Researcher: The target is the Antitoxin Xre/MbcA/ParS-like toxin-binding domain-containing protein from Dactylosporangium, possibly just one domain of it, and the binder is an antibody Fv.

Target sequence: MTVGVLSTSGIDRCVALLGEELTAYIAGAASVGEFHRWRTDRVRWSQFAVRIQGAVEVADTFARANRLGAAAGWLREVGAAGVAGRSPARLLREATGDTFKRVLDSAERFTRR

Starting design: VH: QVQLVQSGAEVKKPGSSVKVSCKASGGTFSDSRYSWVRQAPGQGLEWMGWIFPFDGFTNYAQKFQGRVIITADESSNTAYMELNSLKSEDTAVYYCAKTPSPEEAGPDYSGFSALDIWGQGTMVTVSS VL: DIVLTQTPLSLPVSLGDQASISCRSSQSVDEFEDFNYLHWYLQKPGQSPKLLIYKISNRHSGVPDRFSGSGSGTDFTLKISRVEAEDLGVYFCSQRDPSGRYTFGAGTKLELK

The predicted pose of the binder on its target:
């Protein structure tokens, strides 16, 4: 894990904003229990740090629009980021190419309304 | 509370098309997904597809791909399902149903994929 | 596509009986399979289906506590502790698959002996 990019408080913030299940899912874990075990193994943090940061940026986008309560639901909506068969949360979990920009741009369009 | 009111019963001939409407009152129409589910007489429930009115994105059951067109009109808060090339086996009650909006689903997302509000159903009879 | 197998297809009961309805999924319903949670619906005679239980075990608003849902993996159960006349009808389980498509079980008809 990169120092100063993801910390225990950063993970806790994502859980506070989006819930434990969604945080564990976006991180790439198979279950909440697996994510709890990952949190005790700092070598693994680099594997999910950028995904957690992306999730927090989405939540912050919703918060700035005074719509934070919709962030977790929106992240679960298949097709909400314009990709068939994929939720925004799935796109963050896959963490490929321009995925983060697509998800963030879609969140900004949805919340600007 | 959101209510879904569907258009009235239809009698159609084989080979024709039907378009059923589903008007939402209350809530935020464009933020929820609207599914169409049919039930042939004495049979179970069969999901046909959904639309997300915000951007018009649709998802169809493979069985109905190419025959069903689901649309939405934000100005009237109405979703539509059009089924083409009707056959006698398309005789069924057609329901619209919605999932919660993202705000209604909330941070724990319990029930976000549940069809929590259903219309009254529209009987479509296909006979020669 | 997910296949949901309900058993029994018909469940004759006397009022006051306990009732148990099974739903087996062809795919594991781990909570992290793109949020493909198992839900239960009741369709009373002459009515539209109504949501009964969402996310395996949560009762929808207004559903009496004699209804309970449980299960994990591929096997799920809906129980009614004391059947009342208003509980008669057809019970359906349902899931959404990873691509956002819905599947229903064939239904279990709860009817008087």
């Amino acid at each position: 894990m990169t120092v100063g990019v993801l910390s225990t408080s950063g993970i806790d913030r994502c859980v506070a904003l989006l819930g434990e299940e969604l945080t564990a899912y976006i991180a790439g874990a198979a279950s909440v229990g697996e994510f709890h075990r990952w949190r005790t193994d700092r070598v693994r943090w680099s594997q999910f740090a950028v995904r957690i940061q992306g999730a927090v940026e989405v939540a912050d986008t919703f918060a700035r629009a005074n719509r934070l309560g919709a962030a977790a639901g929106w992240l679960r909506e298949v097709g909400a980021a314009g990709v068939a068969g994929r939720s925004p949360a799935r796109l963050l979990r896959e963490a490929t190419g321009d995925t983060f920009k697509r998800v963030l741009d879609s969140a900004e369009r949805f919340t600007r309304r | 509370q959101v209510q879904l009111v569907q258009s009235g019963a239809e009698v159609k001939k084989p080979g024709s098309s039907v378009k059923v409407s589903c008007k939402a009152s209350g809530g935020t129409f464009s933020d929820s997904r609207y599914s169409w589910v049919r039930q042939a007489p004495g049979q179970g429930l069969e999901w046909m597809g959904w639309i997300f009115p915000f951007d018009g994105f649709t998802n169809y059951a493979q069985k109905f791909q190419g025959r069903v067109i689901i649309t939405a009109d934000e100005s009237s808060n109405t979703a539509y399902m059009e089924l083409n090339s009707l056959k006698s086996e398309d005789t069924a009650v057609y329901y619209c149903a919605k999932t919660p909006s993202p705000e209604e689903a909330g941070p724990d997302y319990s029930g976000f994929s549940a069809l929590d509000i259903w219309g009254q159903g529209t009987m479509v009879t296909v006979s020669s | 596509d997910i296949v949901l197998t309900q058993t029994p297809l018909s469940l004759p009961v006397s009022l006051g009986d306990q009732a148990s309805i099974s739903c087996r999924s062809s795919q594991s319903v781990d909570e992290f399979e793109d949020f493909n949670y198992l839900h239960w619906y009741l369709q009373k005679p002459g009515q539209s289906p109504k949501l009964l239980i969402y996310k395996i075990s949560n009762r929808h608003s207004g559903v009496p506590d004699r209804f309970s849902g449980s299960g994990s993996g591929t096997d799920f159960t809906l129980k009614i502790s004391r059947v009342e006349a208003e509980d008669l009808g057809v019970y359906f389980c349902s899931q959404r698959d990873p691509s956002g498509r819905y599947t229903f079980g064939a239904g279990t008809k709860l009817e008087l002996k």

How does the antibody sit?

Modeller: The structures and effects on binding I describe are computed, so treat them as plausible estimates, not measurements. Numbering runs sequentially along each chain.

Heavy-chain P102, in CDR-H3, nestles against target A70, G73, W74 and F110. Around it are salt bridges from heavy-chain E103 to target R67, from heavy-chain D31 to target R67 and R113, and from heavy-chain R33 to target E77. Light-chain F32 and F35 cover a neighboring patch around target Y25, and light-chain D34 pairs with target R90.

Researcher: What comes of the first round, heavy-chain G106N with light-chain P98T?

Modeller: The calculation is indifferent to the pair, so the starting design remains the running best. Heavy-chain G106 only grazes target G69, A72, G73 and R76, and asparagine grazes just G69. Light-chain position 98, in CDR-L3, keeps a faint contact with target G85 and loses one with V78. Both seem peripheral.

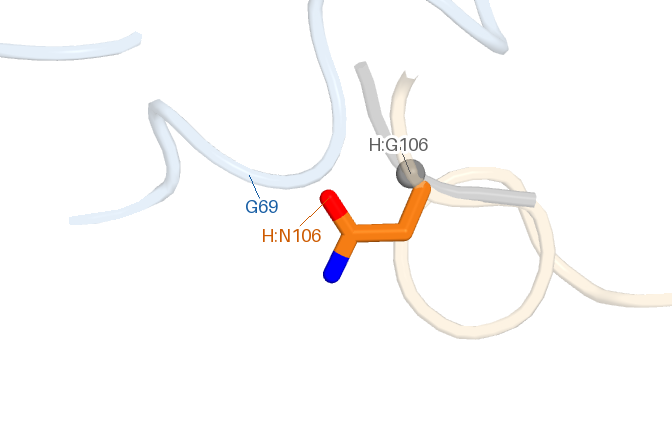
Heavy-chain G106N near target G69, with the old side chain gray, the new one orange and target residues blue. The close-ups each come from a single predicted structure, whose polar contacts are dashed; the discussion ignores those that don't recur across predictions.

Researcher: And heavy-chain D55N?

Modeller: It is favored by the calculation and becomes the running best. The aspartate, in CDR-H2, has no consistent partner, whereas asparagine hydrogen-bonds to the backbone of target G79. Heavy-chain F52 also settles against target A80. An amide can donate a hydrogen bond where a carboxylate cannot, which probably suits this target loop of small residues and accessible backbone.

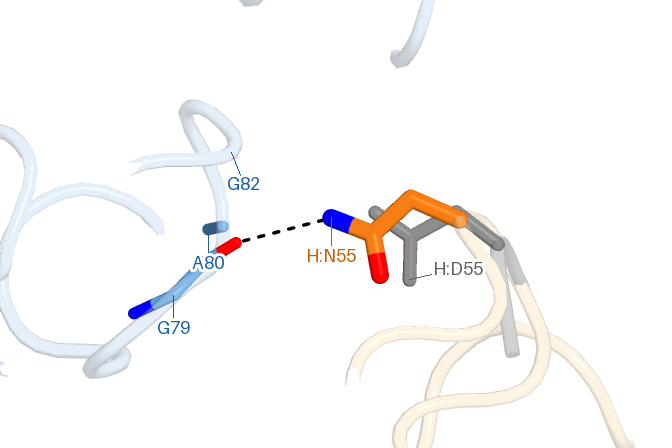
Heavy-chain D55N with target G79, A80 and G82.

Researcher: What about heavy-chain P102I together with P107F?

Modeller: That combination is disfavored and dropped. Isoleucine at 102 keeps target A70, W74 and F110 but loses G73, while position 107 merely brushes target G69 with either side chain. A like-charge approach between light-chain E31 and target E21 also disappears. I suspect the more engaged position, 102, but this round cannot separate the mutations.

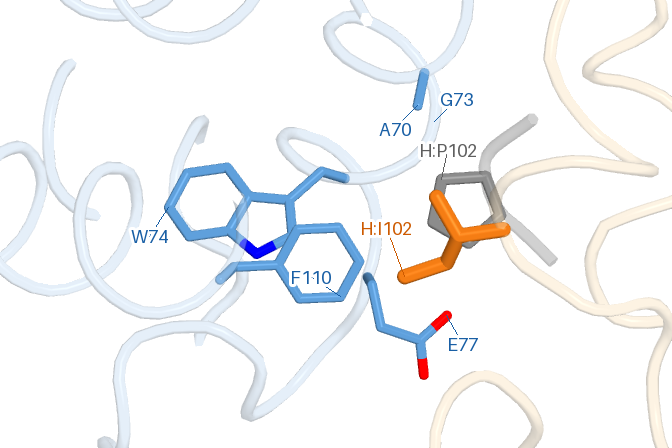
Heavy-chain P102I with target A70, G73, W74, E77 and F110.

Researcher: How do heavy-chain D31E and light-chain D97S fare?

Modeller: The calculation favors them, and both join D55N in the running best. The longer glutamate, in CDR-H1, keeps the salt bridge to target R67 and the contact with F110, but gives up the bridge to R113. Light-chain position 97 has no stable contact before or after. Elsewhere, heavy-chain Y109 gains contact with target G73. These changes don't clearly explain the gain, and neither mutation can take the credit alone.

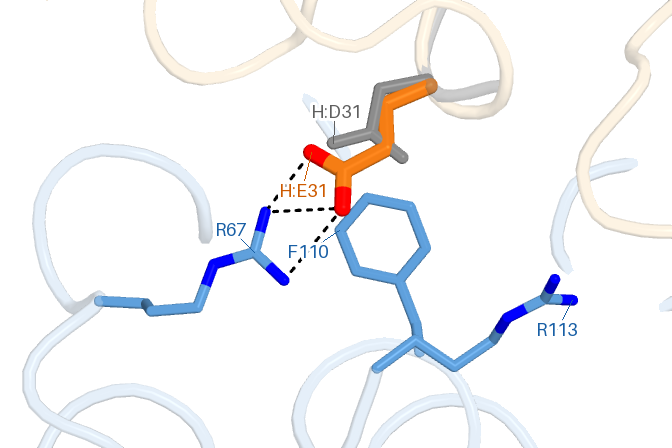
Heavy-chain D31E with target R67, F110 and R113.

Researcher: What does heavy-chain E103Y do?

Modeller: It is strongly disfavored, so glutamate stays. E103 forms a salt bridge with target R67 and lies against A70. Tyrosine rests against the arginine but offers no negative charge, and the A70 contact goes. Losing the charge pair is the likely cost.

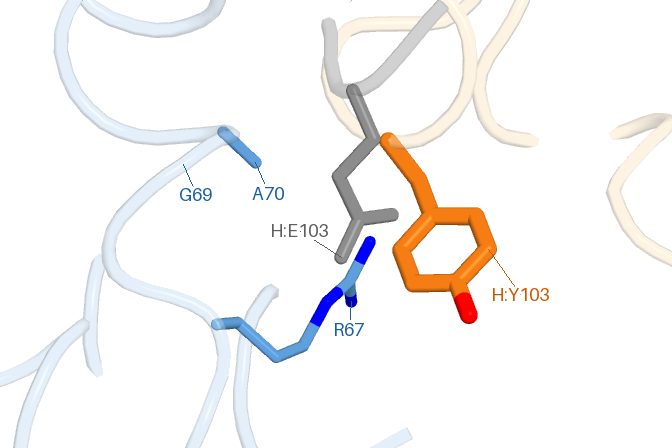
Heavy-chain E103Y with target R67, G69 and A70.

Researcher: And heavy-chain Y109F?

Modeller: The calculation sees little difference, and tyrosine is kept. It touches target A72, G73 and R76, while phenylalanine holds only G73. Apparently the hydroxyl and those extra contacts contribute little.

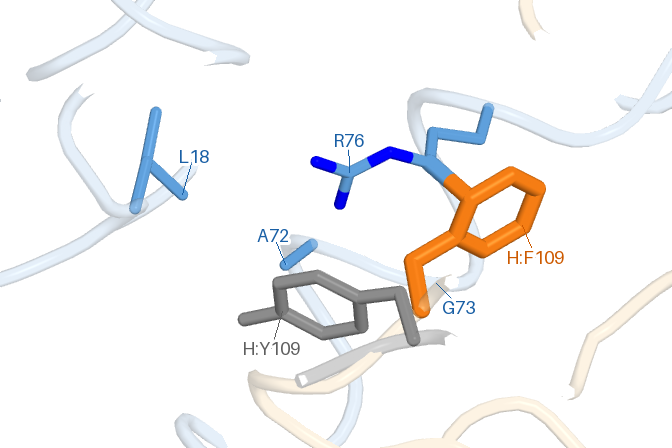
Heavy-chain Y109F with target L18, A72, G73 and R76.

Researcher: Where does heavy-chain F57V leave us?

Modeller: With a new running best, since the calculation favors it. Phenylalanine lies against target G79 and A84, and valine against G82 and A84. Heavy-chain N55 adds a hydrogen bond to the backbone of target A80, although a salt bridge between heavy-chain E74 and target R113 is lost. The smaller hydrophobic side chain may let CDR-H2 fit more closely around the target loop.

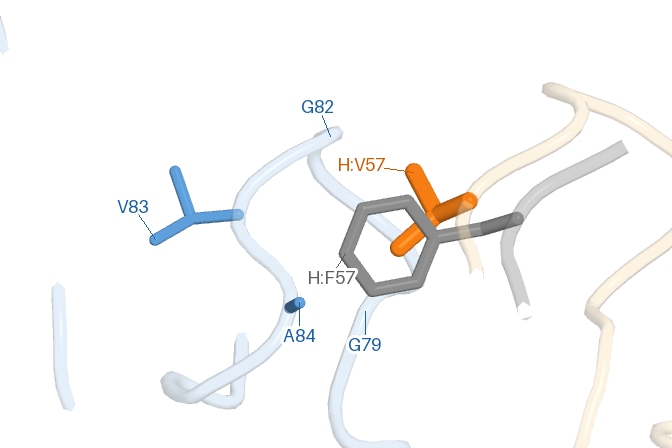
Heavy-chain F57V with target G79, G82, V83 and A84.

Researcher: Next is heavy-chain F112L with light-chain D30N.

Modeller: They come out about level with the running best and are not kept. Leucine preserves the phenylalanine's contact with target R76 and adds E77. Light-chain position 30 has no lasting target contact as either aspartate or asparagine.

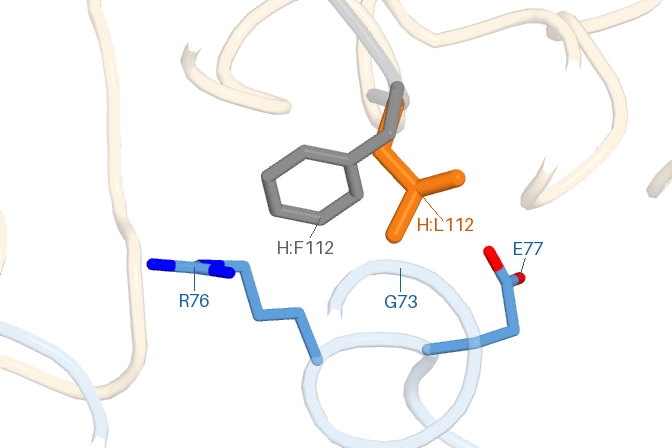
Heavy-chain F112L with target G73, R76 and E77.

Researcher: And heavy-chain F112L alone?

Modeller: Neither favored nor disfavored, so phenylalanine stays. Leucine again rests against target R76, this time without E77, and light-chain F32 loses target A29. An aromatic ring seems unnecessary beside this arginine.

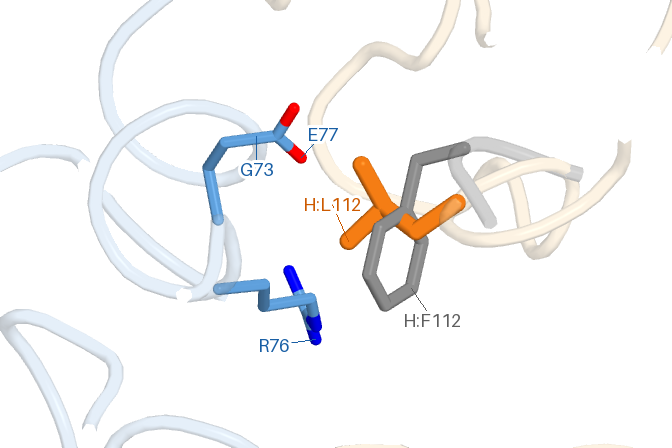
Heavy-chain F112L, on its own, with target G73, R76 and E77.

Researcher: What about heavy-chain P107V with F112Q?

Modeller: The calculation has no real preference, and the running best stands. Valine at 107 loses the proline's glancing contacts with target G69 and A72. Glutamine at 112 stays against target R76 and hydrogen-bonds to E77. That bond brings no net gain in this pairing, perhaps because it replaces bonds to water.

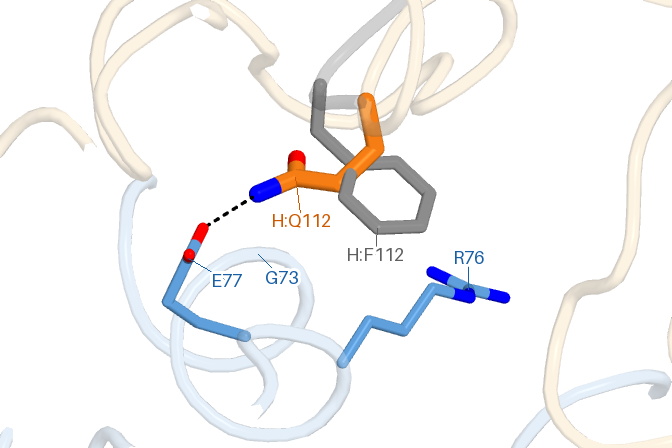
Heavy-chain F112Q with target G73, R76 and E77.

Researcher: How do light-chain R96K and S99D compare?

Modeller: They are essentially neutral and are left out. Arginine at 96 skims target R76 and V78, and lysine only V78. Position 99 stays loosely near target V78, A84 and G85, so its new charge finds no partner. Heavy-chain R33 loses its hydrogen bond to the backbone of target V78, with no evident net penalty.

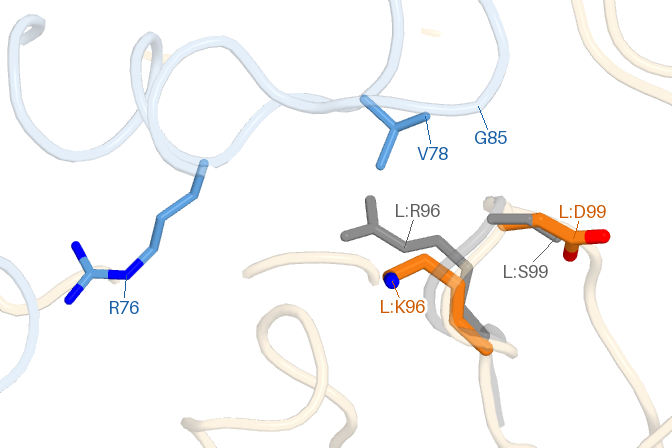
Light-chain S99D and R96K with target R76, V78 and G85.

Researcher: What happens with heavy-chain E103Y now that V57 is present?

Modeller: The calculation disfavors it again, though less severely, and it is discarded. This time tyrosine hydrogen-bonds to target R67 and the backbone of F110, and lies against R67, A70 and F110. Heavy-chain F52 gains target G79, while heavy-chain P102 loses A70. The salt bridge is missing in both tyrosine variants, which suggests that extra contacts cannot replace the charge.

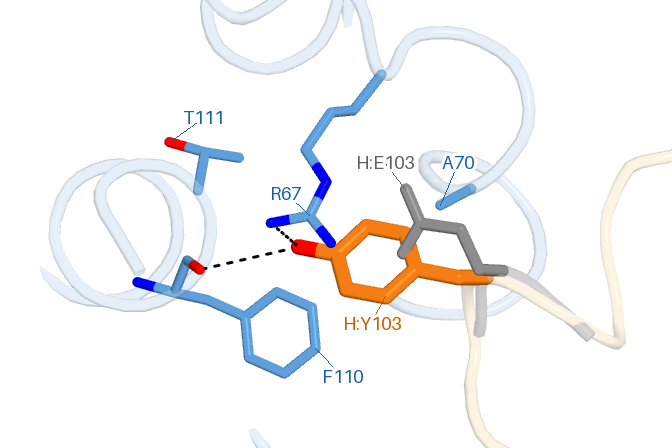
Heavy-chain E103Y with target R67, A70, F110 and T111.

Researcher: And heavy-chain N59V?

Modeller: It makes no appreciable difference and is not carried forward. Asparagine only just reaches target A84, and valine has no regular contact. Heavy-chain F52 gains target F110, and light-chain K55 bridges to target E21, without an overall benefit.

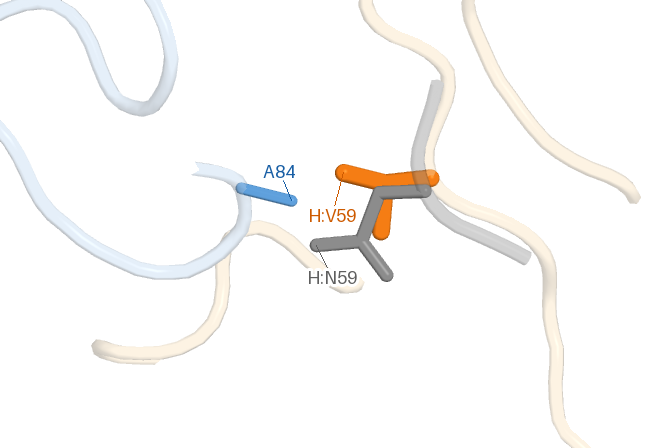
Heavy-chain N59V with target A84.

Researcher: How does heavy-chain P102M do?

Modeller: Methionine is disfavored, so proline remains. The longer chain keeps target W74 and F110 and reaches E77, but loses A70 and G73. Neighboring heavy-chain E103 loses target A70 as well. The compact ring probably fits this stretch of target helix better.

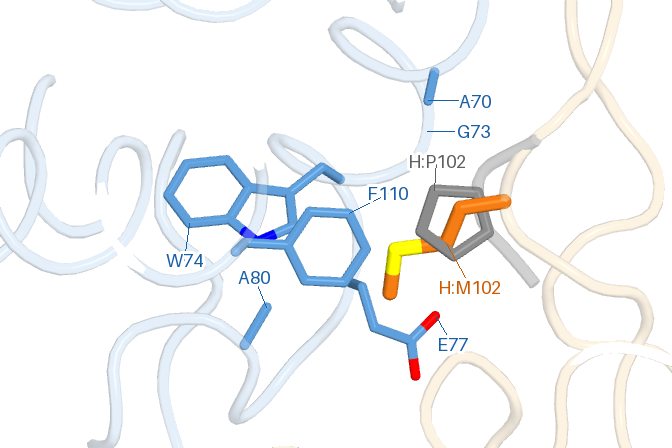
Heavy-chain P102M with target A70, G73, W74, E77, A80 and F110.

Researcher: And heavy-chain P102I by itself?

Modeller: The calculation disfavors that too, leaving the running best unchanged. Isoleucine retains the proline's contacts with target A70, G73, W74 and F110, and heavy-chain E74 regains its bridge to target R113, so the contacts don't explain the result. Proline restricts its own backbone and may hold CDR-H3 in a useful shape, which would fit every replacement tried here.

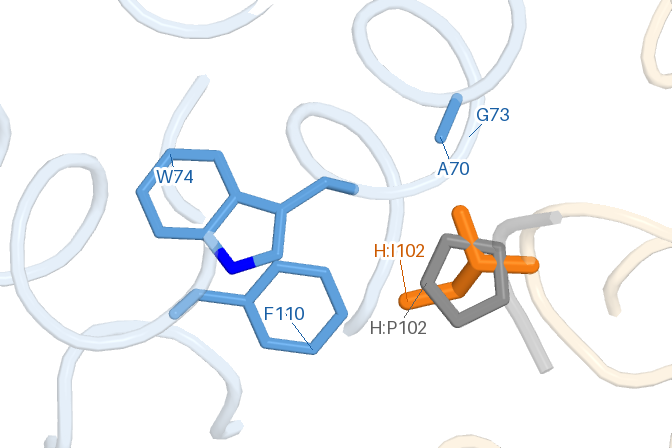
Heavy-chain P102I with target A70, G73, W74 and F110.

Researcher: Which design is best overall?

Modeller: The one carrying heavy-chain D31E, D55N and F57V with light-chain D97S. The calculation strongly favors it over the start, and its interface is predicted with confidence.

Final design: VH: QVQLVQSGAEVKKPGSSVKVSCKASGGTFSESRYSWVRQAPGQGLEWMGWIFPFNGVTNYAQKFQGRVIITADESSNTAYMELNSLKSEDTAVYYCAKTPSPEEAGPDYSGFSALDIWGQGTMVTVSS VL: DIVLTQTPLSLPVSLGDQASISCRSSQSVDEFEDFNYLHWYLQKPGQSPKLLIYKISNRHSGVPDRFSGSGSGTDFTLKISRVEAEDLGVYFCSQRSPSGRYTFGAGTKLELK

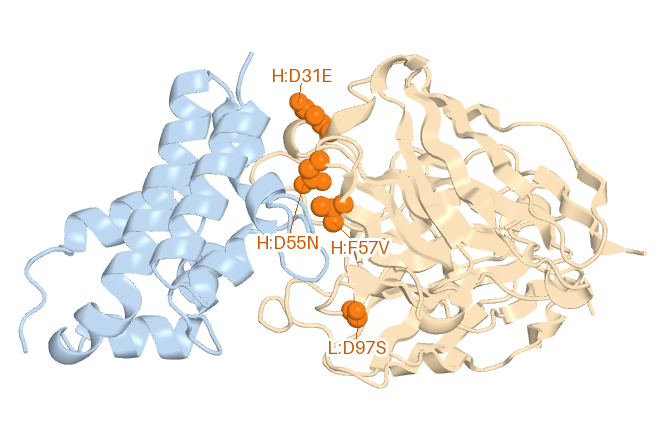
The final complex, with the target pale blue, the binder pale orange and side chains that differ from the start as orange spheres.

Researcher: So what does this target want from a binder?

Modeller: The predictions favor proline at heavy-chain 102, against target A70, G73, W74 and F110, with glutamate at 103 to pair with target R67. Heavy-chain E31 also meets that arginine, though it was favored only alongside light-chain S97. Along the target loop from G79 to A84, they favor a neutral hydrogen-bond donor at heavy-chain 55 and a compact hydrophobic residue at 57.

The modelled interface also rests on heavy-chain R33 pairing with target E77, heavy-chain W50, F52 and F54 against target V78, A80 and F110 respectively, light-chain F32 and F35 around target Y25, and light-chain D34 pairing with target R90. Those positions were never varied, so their preferences are untested.

Heavy-chain 59, 109 and 112 tolerate the substitutions tried without gaining from them. The predictions argue against trading the charge at heavy-chain 103 for an aromatic ring, or the proline at 102 for a larger hydrophobic side chain, even when the replacement touches just as much of the target.